# Changes to a minibinder against TsaE

The target is the tRNA threonylcarbamoyladenosine biosynthesis protein TsaE: MGEVQMTALAARLAPALKPPFCLHLHGDLGAGKTTFVRALIQGMGYAGRVKSPTYGLLEHYPLADVQVLHLDLYRIGDPEELEFLGITDLFDEKTVLLAEWPERGGALLPAADAVLEFNHSGTERRVTILPYSSSGNALCHSFQRLL

The starting binder has 84 residues: MGRKVKFKIRLNGKTIFINMLIERRKDENGEPYWELAVITKEGNKIVINVSRYEKLEDALDRMDELIEMIYERADEVELLEEIN

Binder strand 4 pairs with a target strand through backbone hydrogen bonds to R125, V127 and I129. Beside that strand lie the target's N-terminal helix, bearing E3 and Q5, and its C-terminal helix, bearing C140, F143 and Q144 and leading to L147.

All structures, and all calls on whether binding rises, falls or holds, are computed rather than measured. Each mutant is made from, and compared with, the parent sequence, meaning the best binder so far.

## Facing the N-terminal helix

E to K at position 35, in binder strand 3, is predicted to impair binding and is dropped. The glutamate rests against target Q5, whereas the lysine hardly reaches it, although binder N49 gains contact with target E124. A long, positive side chain seems a poor match for this spot.

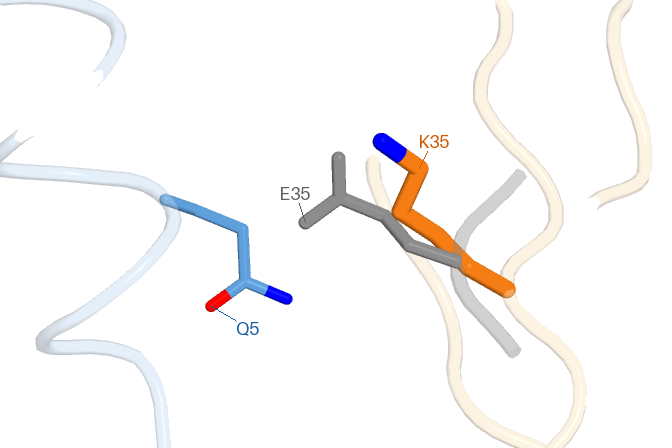
E to K at position 35 beside target Q5, with the old side chain gray, the new one orange and the target blue. Dashes in these pictures mark polar contacts in a single prediction; the text counts only contacts that most of the models share.

Combining E to V at position 28, in a loop, with I to G at position 39, in strand 3, gives a poorer predicted binder. Valine touches target E3 without the glutamate's like-charge repulsion, but glycine gives up most of the contact with target L147. That lost nonpolar packing may be the cost, though the changes are not separated. Neither is kept.

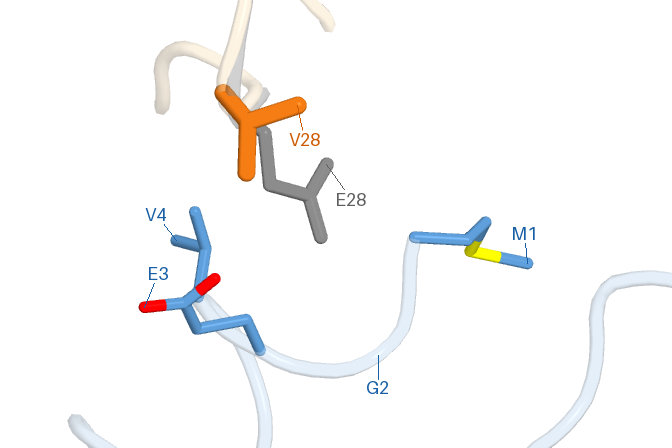
E to V at position 28, with target M1, G2, E3 and V4.

## Along the paired strands

D to V at position 27 with I to F at position 46 leaves predicted binding about the same, so the parent sequence stays. Position 27, in strand 2, has no lasting target contact either way. In strand 4, F46 retains the backbone bond to target I129 and the packing against C140 and F143, while also meeting I129 and L147. The larger ring apparently fits, without evident benefit.

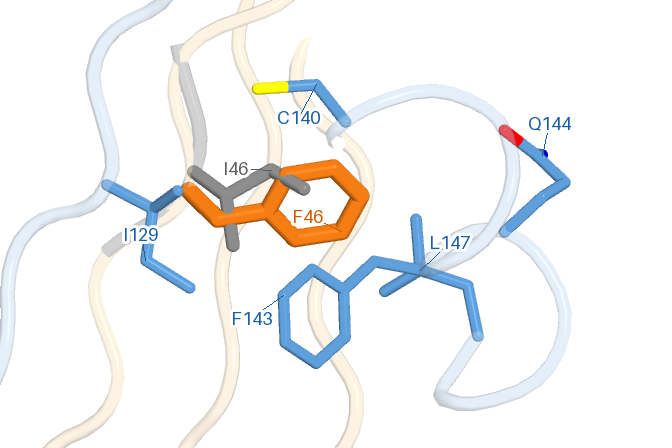
I to F at position 46 among target I129, C140, F143, Q144 and L147.

The predicted effect of S to H at position 51, in strand 4, is neutral. Serine only grazes target T123 and E124; histidine lies against both and hydrogen-bonds to T123. These added contacts bring no clear gain, and serine stays.

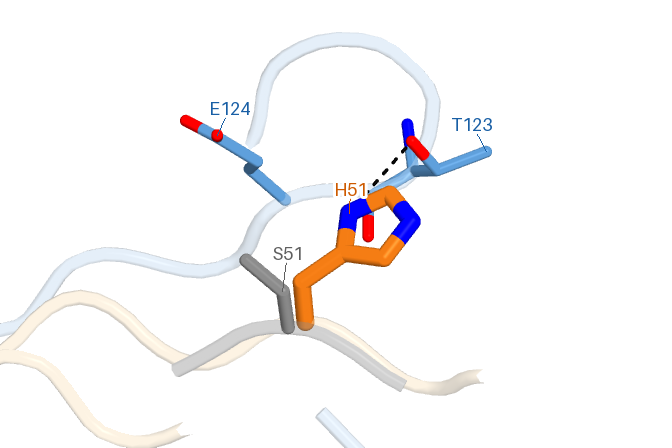
S to H at position 51, with target T123 and E124.

A mutant with Y to R at position 33 and V to L at position 47 is a poorer predicted binder and is set aside. In the parent sequence, Y33 in strand 3 brushes target Q5, and V47 in strand 4 leans on target R126. The mutant cannot be placed reliably on the target, so contacts cannot explain the loss.

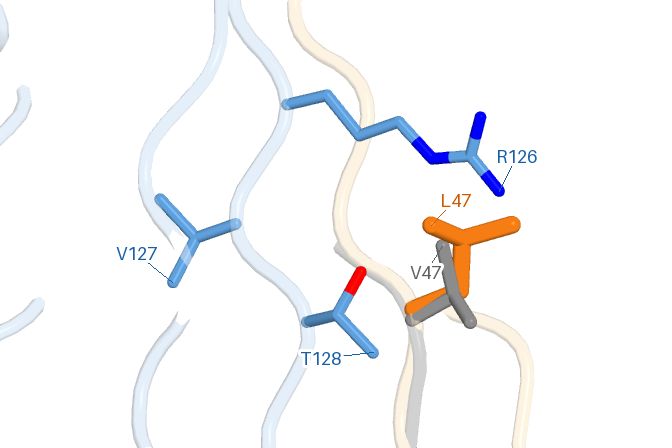
V to L at position 47, with target R126, V127 and T128.

K to L at position 41 plus I to R at position 48 is predicted to impair binding severely, and both are discarded. Binder K41, in strand 3, hydrogen-bonds to target Q144, while I48, in strand 4, pairs with target V127 and touches F143. The mutant's placement is uncertain. Forcing a charge against nonpolar F143 is a plausible cause, but the change at 41 may contribute.

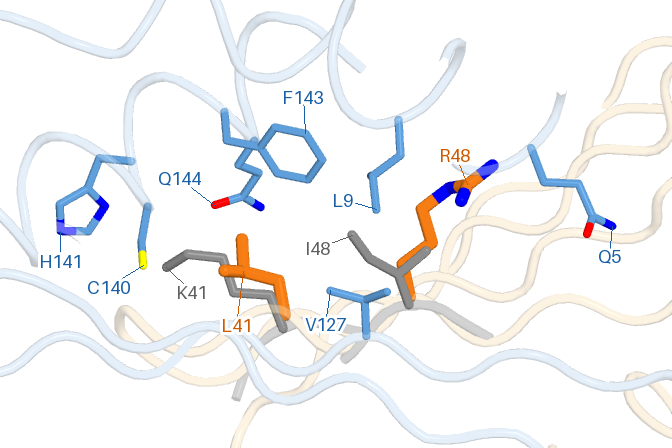
I to R at position 48 and K to L at position 41, laid onto the parent sequence's pose near target L9, V127, F143 and Q144.

## Around Q5 and the ends of strand 4

E to D at position 35 makes a better predicted binder, which becomes the parent sequence. Aspartate preserves the contact with target Q5 and adds a hydrogen bond. The shorter side chain probably positions its carboxylate better to accept a bond from the glutamine amide, something lysine cannot do.

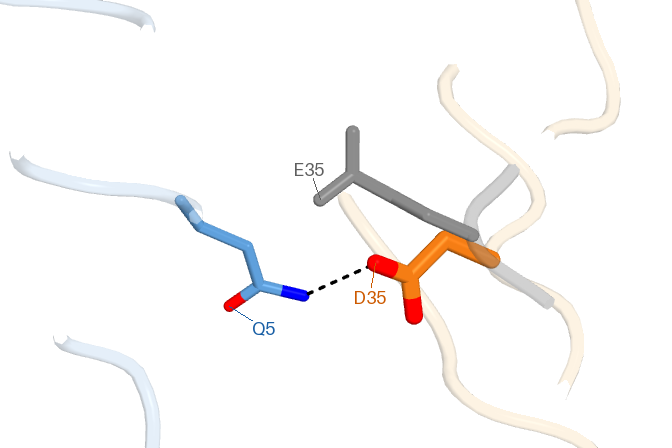
E to D at position 35 beside target Q5.

With N to G at position 44, predicted binding is essentially unchanged, and the change is not kept. This loop asparagine touches target P131 and hydrogen-bonds to N137, whereas glycine only skims the surface. Those interactions appear dispensable, or glycine's backbone freedom offsets their loss.

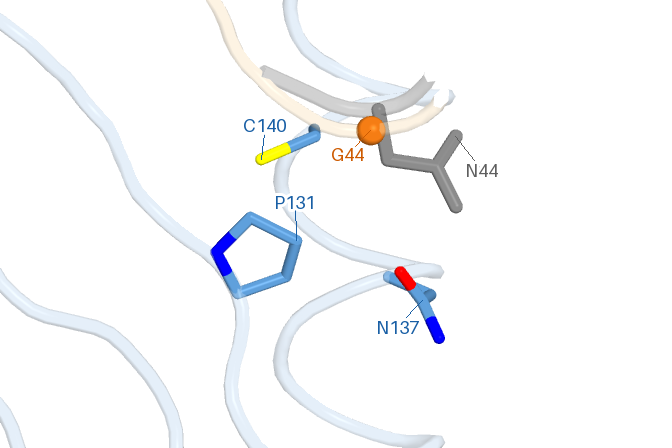
N to G at position 44, with target P131, N137 and C140.

Together, V to L at position 50 and R to K at position 52 are predicted to improve binding, and both strand 4 changes carry forward. Like valine, L50 touches target Q5 and pairs with the R125 backbone. Position 52 trades a backbone bond to target T123 for contact with M1, and binder I48 gains packing against target V127. A snugger strand may explain the gain, but neither change can be credited alone.

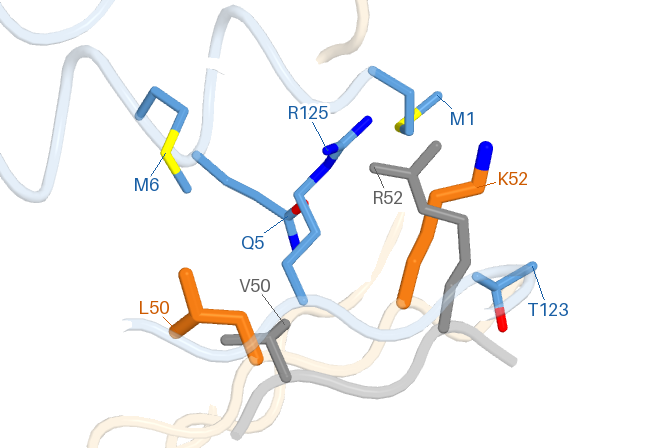
V to L at position 50 and R to K at position 52, with target M1, Q5, M6, T123 and R125.

L to F at position 50 has no clear predicted effect. The ring keeps leucine's interactions and also spreads over target M6 and R125. There seems to be room for extra bulk but little reward, and leucine remains.

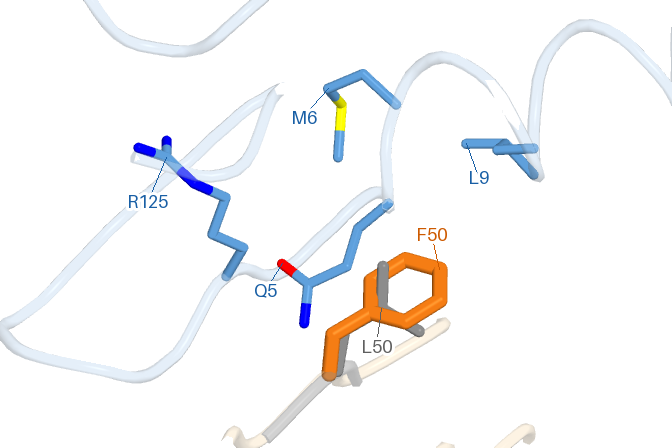
L to F at position 50 among target Q5, M6, L9 and R125.

## Near F143 and the C-terminal tail

The predicted effect is negative for N to Y at position 19, in strand 2, with I to D at position 39, so neither is adopted. Binder N19 scarcely meets target L147; tyrosine contacts it and hydrogen-bonds to Q144. Binder D39 still touches L147 and adds a salt bridge to target R12. These gains do not explain the loss, which may reflect the cost of putting a carboxylate against a leucine.

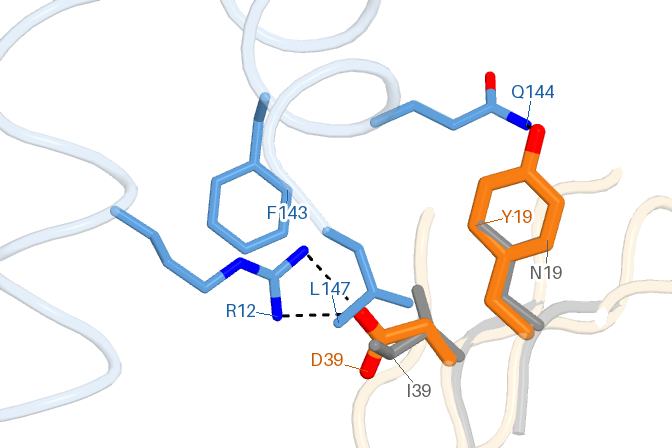
I to D at position 39 and N to Y at position 19, with target R12, F143, Q144 and L147.

R to K at position 25 with I to T at position 48 yields a far poorer predicted binder, which is dropped. In strand 2, R25 sits near the like charge of target R12, while K25 just grazes A8. Binder T48 keeps the backbone bond to target V127 but loses isoleucine's packing against L9, V127, I129 and F143. A small polar residue probably underfills this hydrophobic patch, though its effect is not isolated.

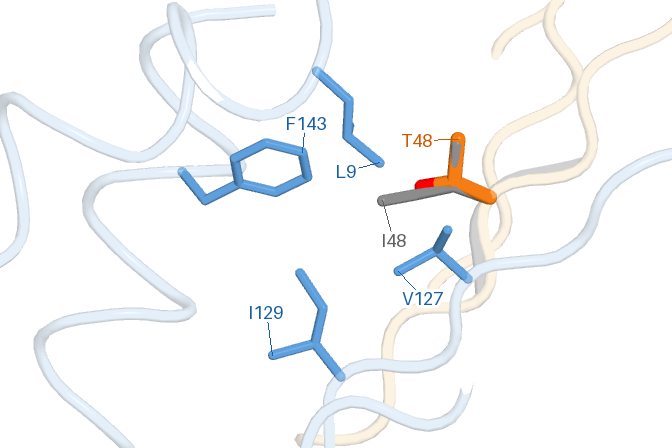
I to T at position 48 among target L9, V127, I129 and F143.

N to T at position 19 is predicted to improve binding greatly and enters the parent sequence. Threonine settles against target L147, which asparagine hardly reaches. Binder K4 gains a hydrogen bond to the L147 backbone, and binder R25 and K52 meet target V4 and Q5, although K41 loses its bond to target Q144. Branched threonine suits a strand and offers a methyl group, which may help seat the target's tail.

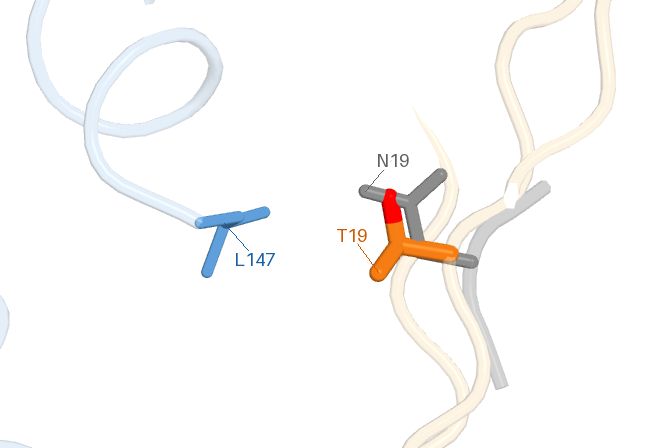
N to T at position 19 beside target L147.

I to R at position 39 has a strongly negative predicted effect, and isoleucine stays. Arginine reaches target Q144 as well as L147, but binder K6 loses its bond to the L147 backbone, and binder F17 and R25 lose contact with target Q144 and V4. The long, charged side chain likely disturbs the fit around the tail.

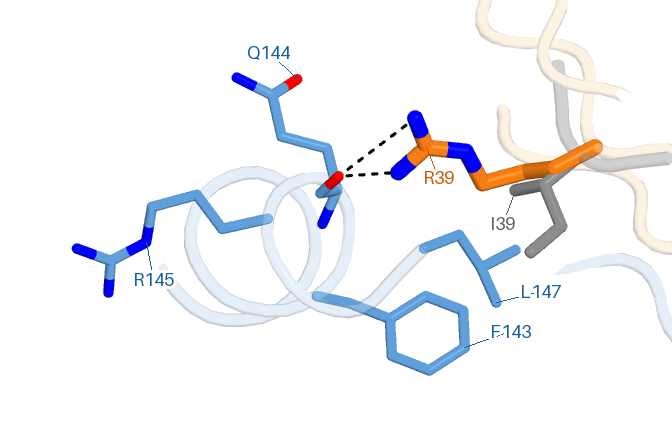
I to R at position 39, with target F143, Q144, R145 and L147.

## Across the strand and both helices

The mutant carrying Y to F at position 33 and N to D at position 49 is a better predicted binder and becomes the parent sequence. Without the hydroxyl, F33 lies against target V4 and Q5, which tyrosine only brushes. In strand 4, D49 turns a hydrogen bond with target R126 into a salt bridge. Closer packing, charge pairing or both could be responsible.

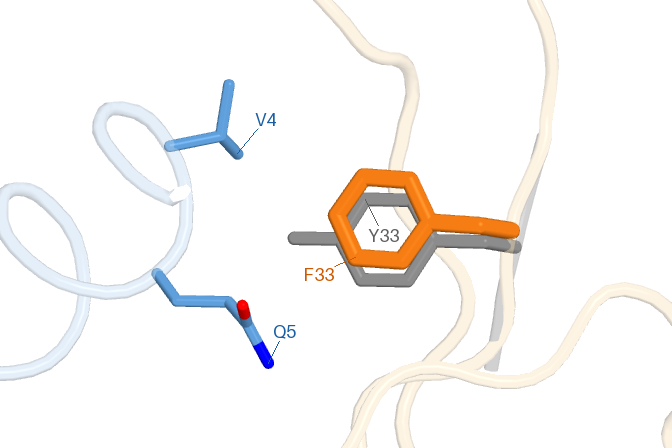
Y to F at position 33, with target V4 and Q5.

I to K at position 46 is predicted to impair binding sharply and is rejected. Lysine retains the contacts with target I129, C140 and F143 and even hydrogen-bonds to Q144, but binder T19 and K41 lose their packing against target L147 and Q144. Burying a charge where isoleucine and phenylalanine both fit probably outweighs the new bond.

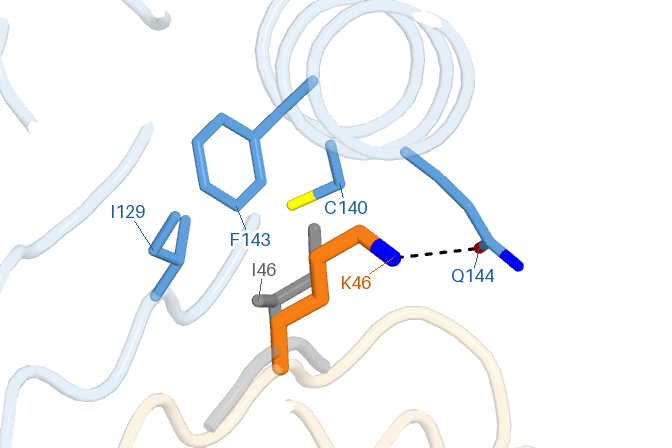
I to K at position 46 among target I129, C140, F143 and Q144.

For E to Q at position 28, the predicted effect is negligible, and the parent sequence stands. Glutamine replaces the repulsion from target E3 with a hydrogen bond, but gives up glutamate's bond to the target M1 backbone. The effects may cancel.

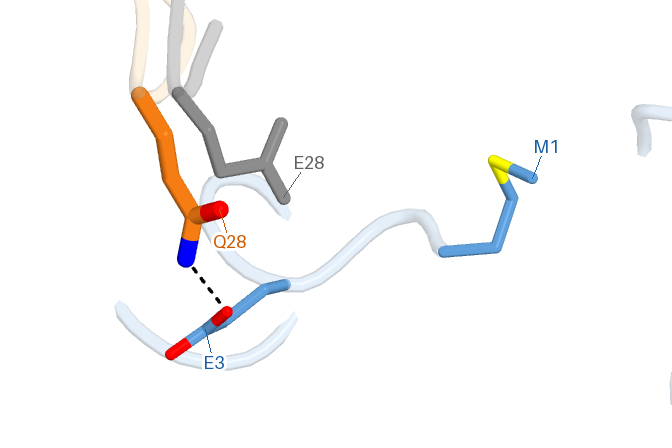
E to Q at position 28, with target M1 and E3.

I to L at position 39 gives a poorer predicted binder and is not retained. Leucine touches target F143 as well as L147, yet binder T19, I46 and I48 lose packing against target L147, F143 and V127, respectively. Since both residues are nonpolar, isoleucine's shape seems to matter to its neighbours.

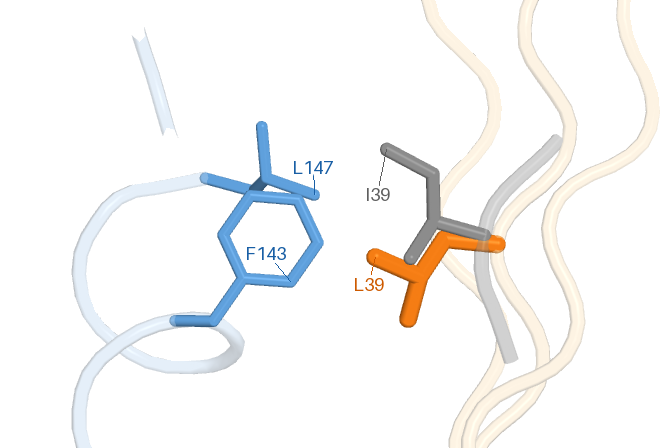
I to L at position 39, with target F143 and L147.

## The whole interface

The best design, a far better predicted binder than the start, carries T19, F33, D35, D49, L50 and K52: MGRKVKFKIRLNGKTIFITMLIERRKDENGEPFWDLAVITKEGNKIVIDLSKYEKLEDALDRMDELIEMIYERADEVELLEEIN

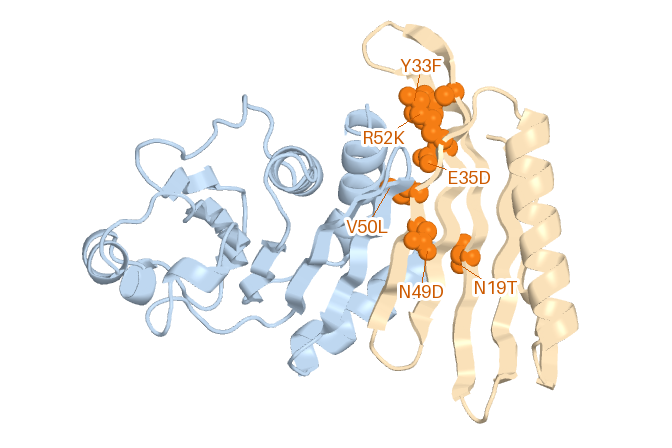
The final complex, with the target pale blue, the binder pale orange and side chains that differ from the start as orange spheres.

The predictions favor a binder strand that pairs with target R125, V127 and I129 and presents hydrophobic side chains at 46 and 48 to the patch around target F143. At target L147, they favor isoleucine at binder position 39 and threonine at 19. Near target Q5, they favor a short hydrogen-bond acceptor, aspartate, at 35. Binder L50 with K52 is supported only as a pair, as is nonpolar F33 with acidic D49, the latter facing target R126.

The predictions argue against lysine at 35 or 46, against replacing I39 even with leucine and, from combined changes only, against polar or charged residues at 48. Larger rings at 46, 50 and 51 add contact without a clear predicted gain. Matching the polarity and shape of each site appears to count for more than touching more of the target.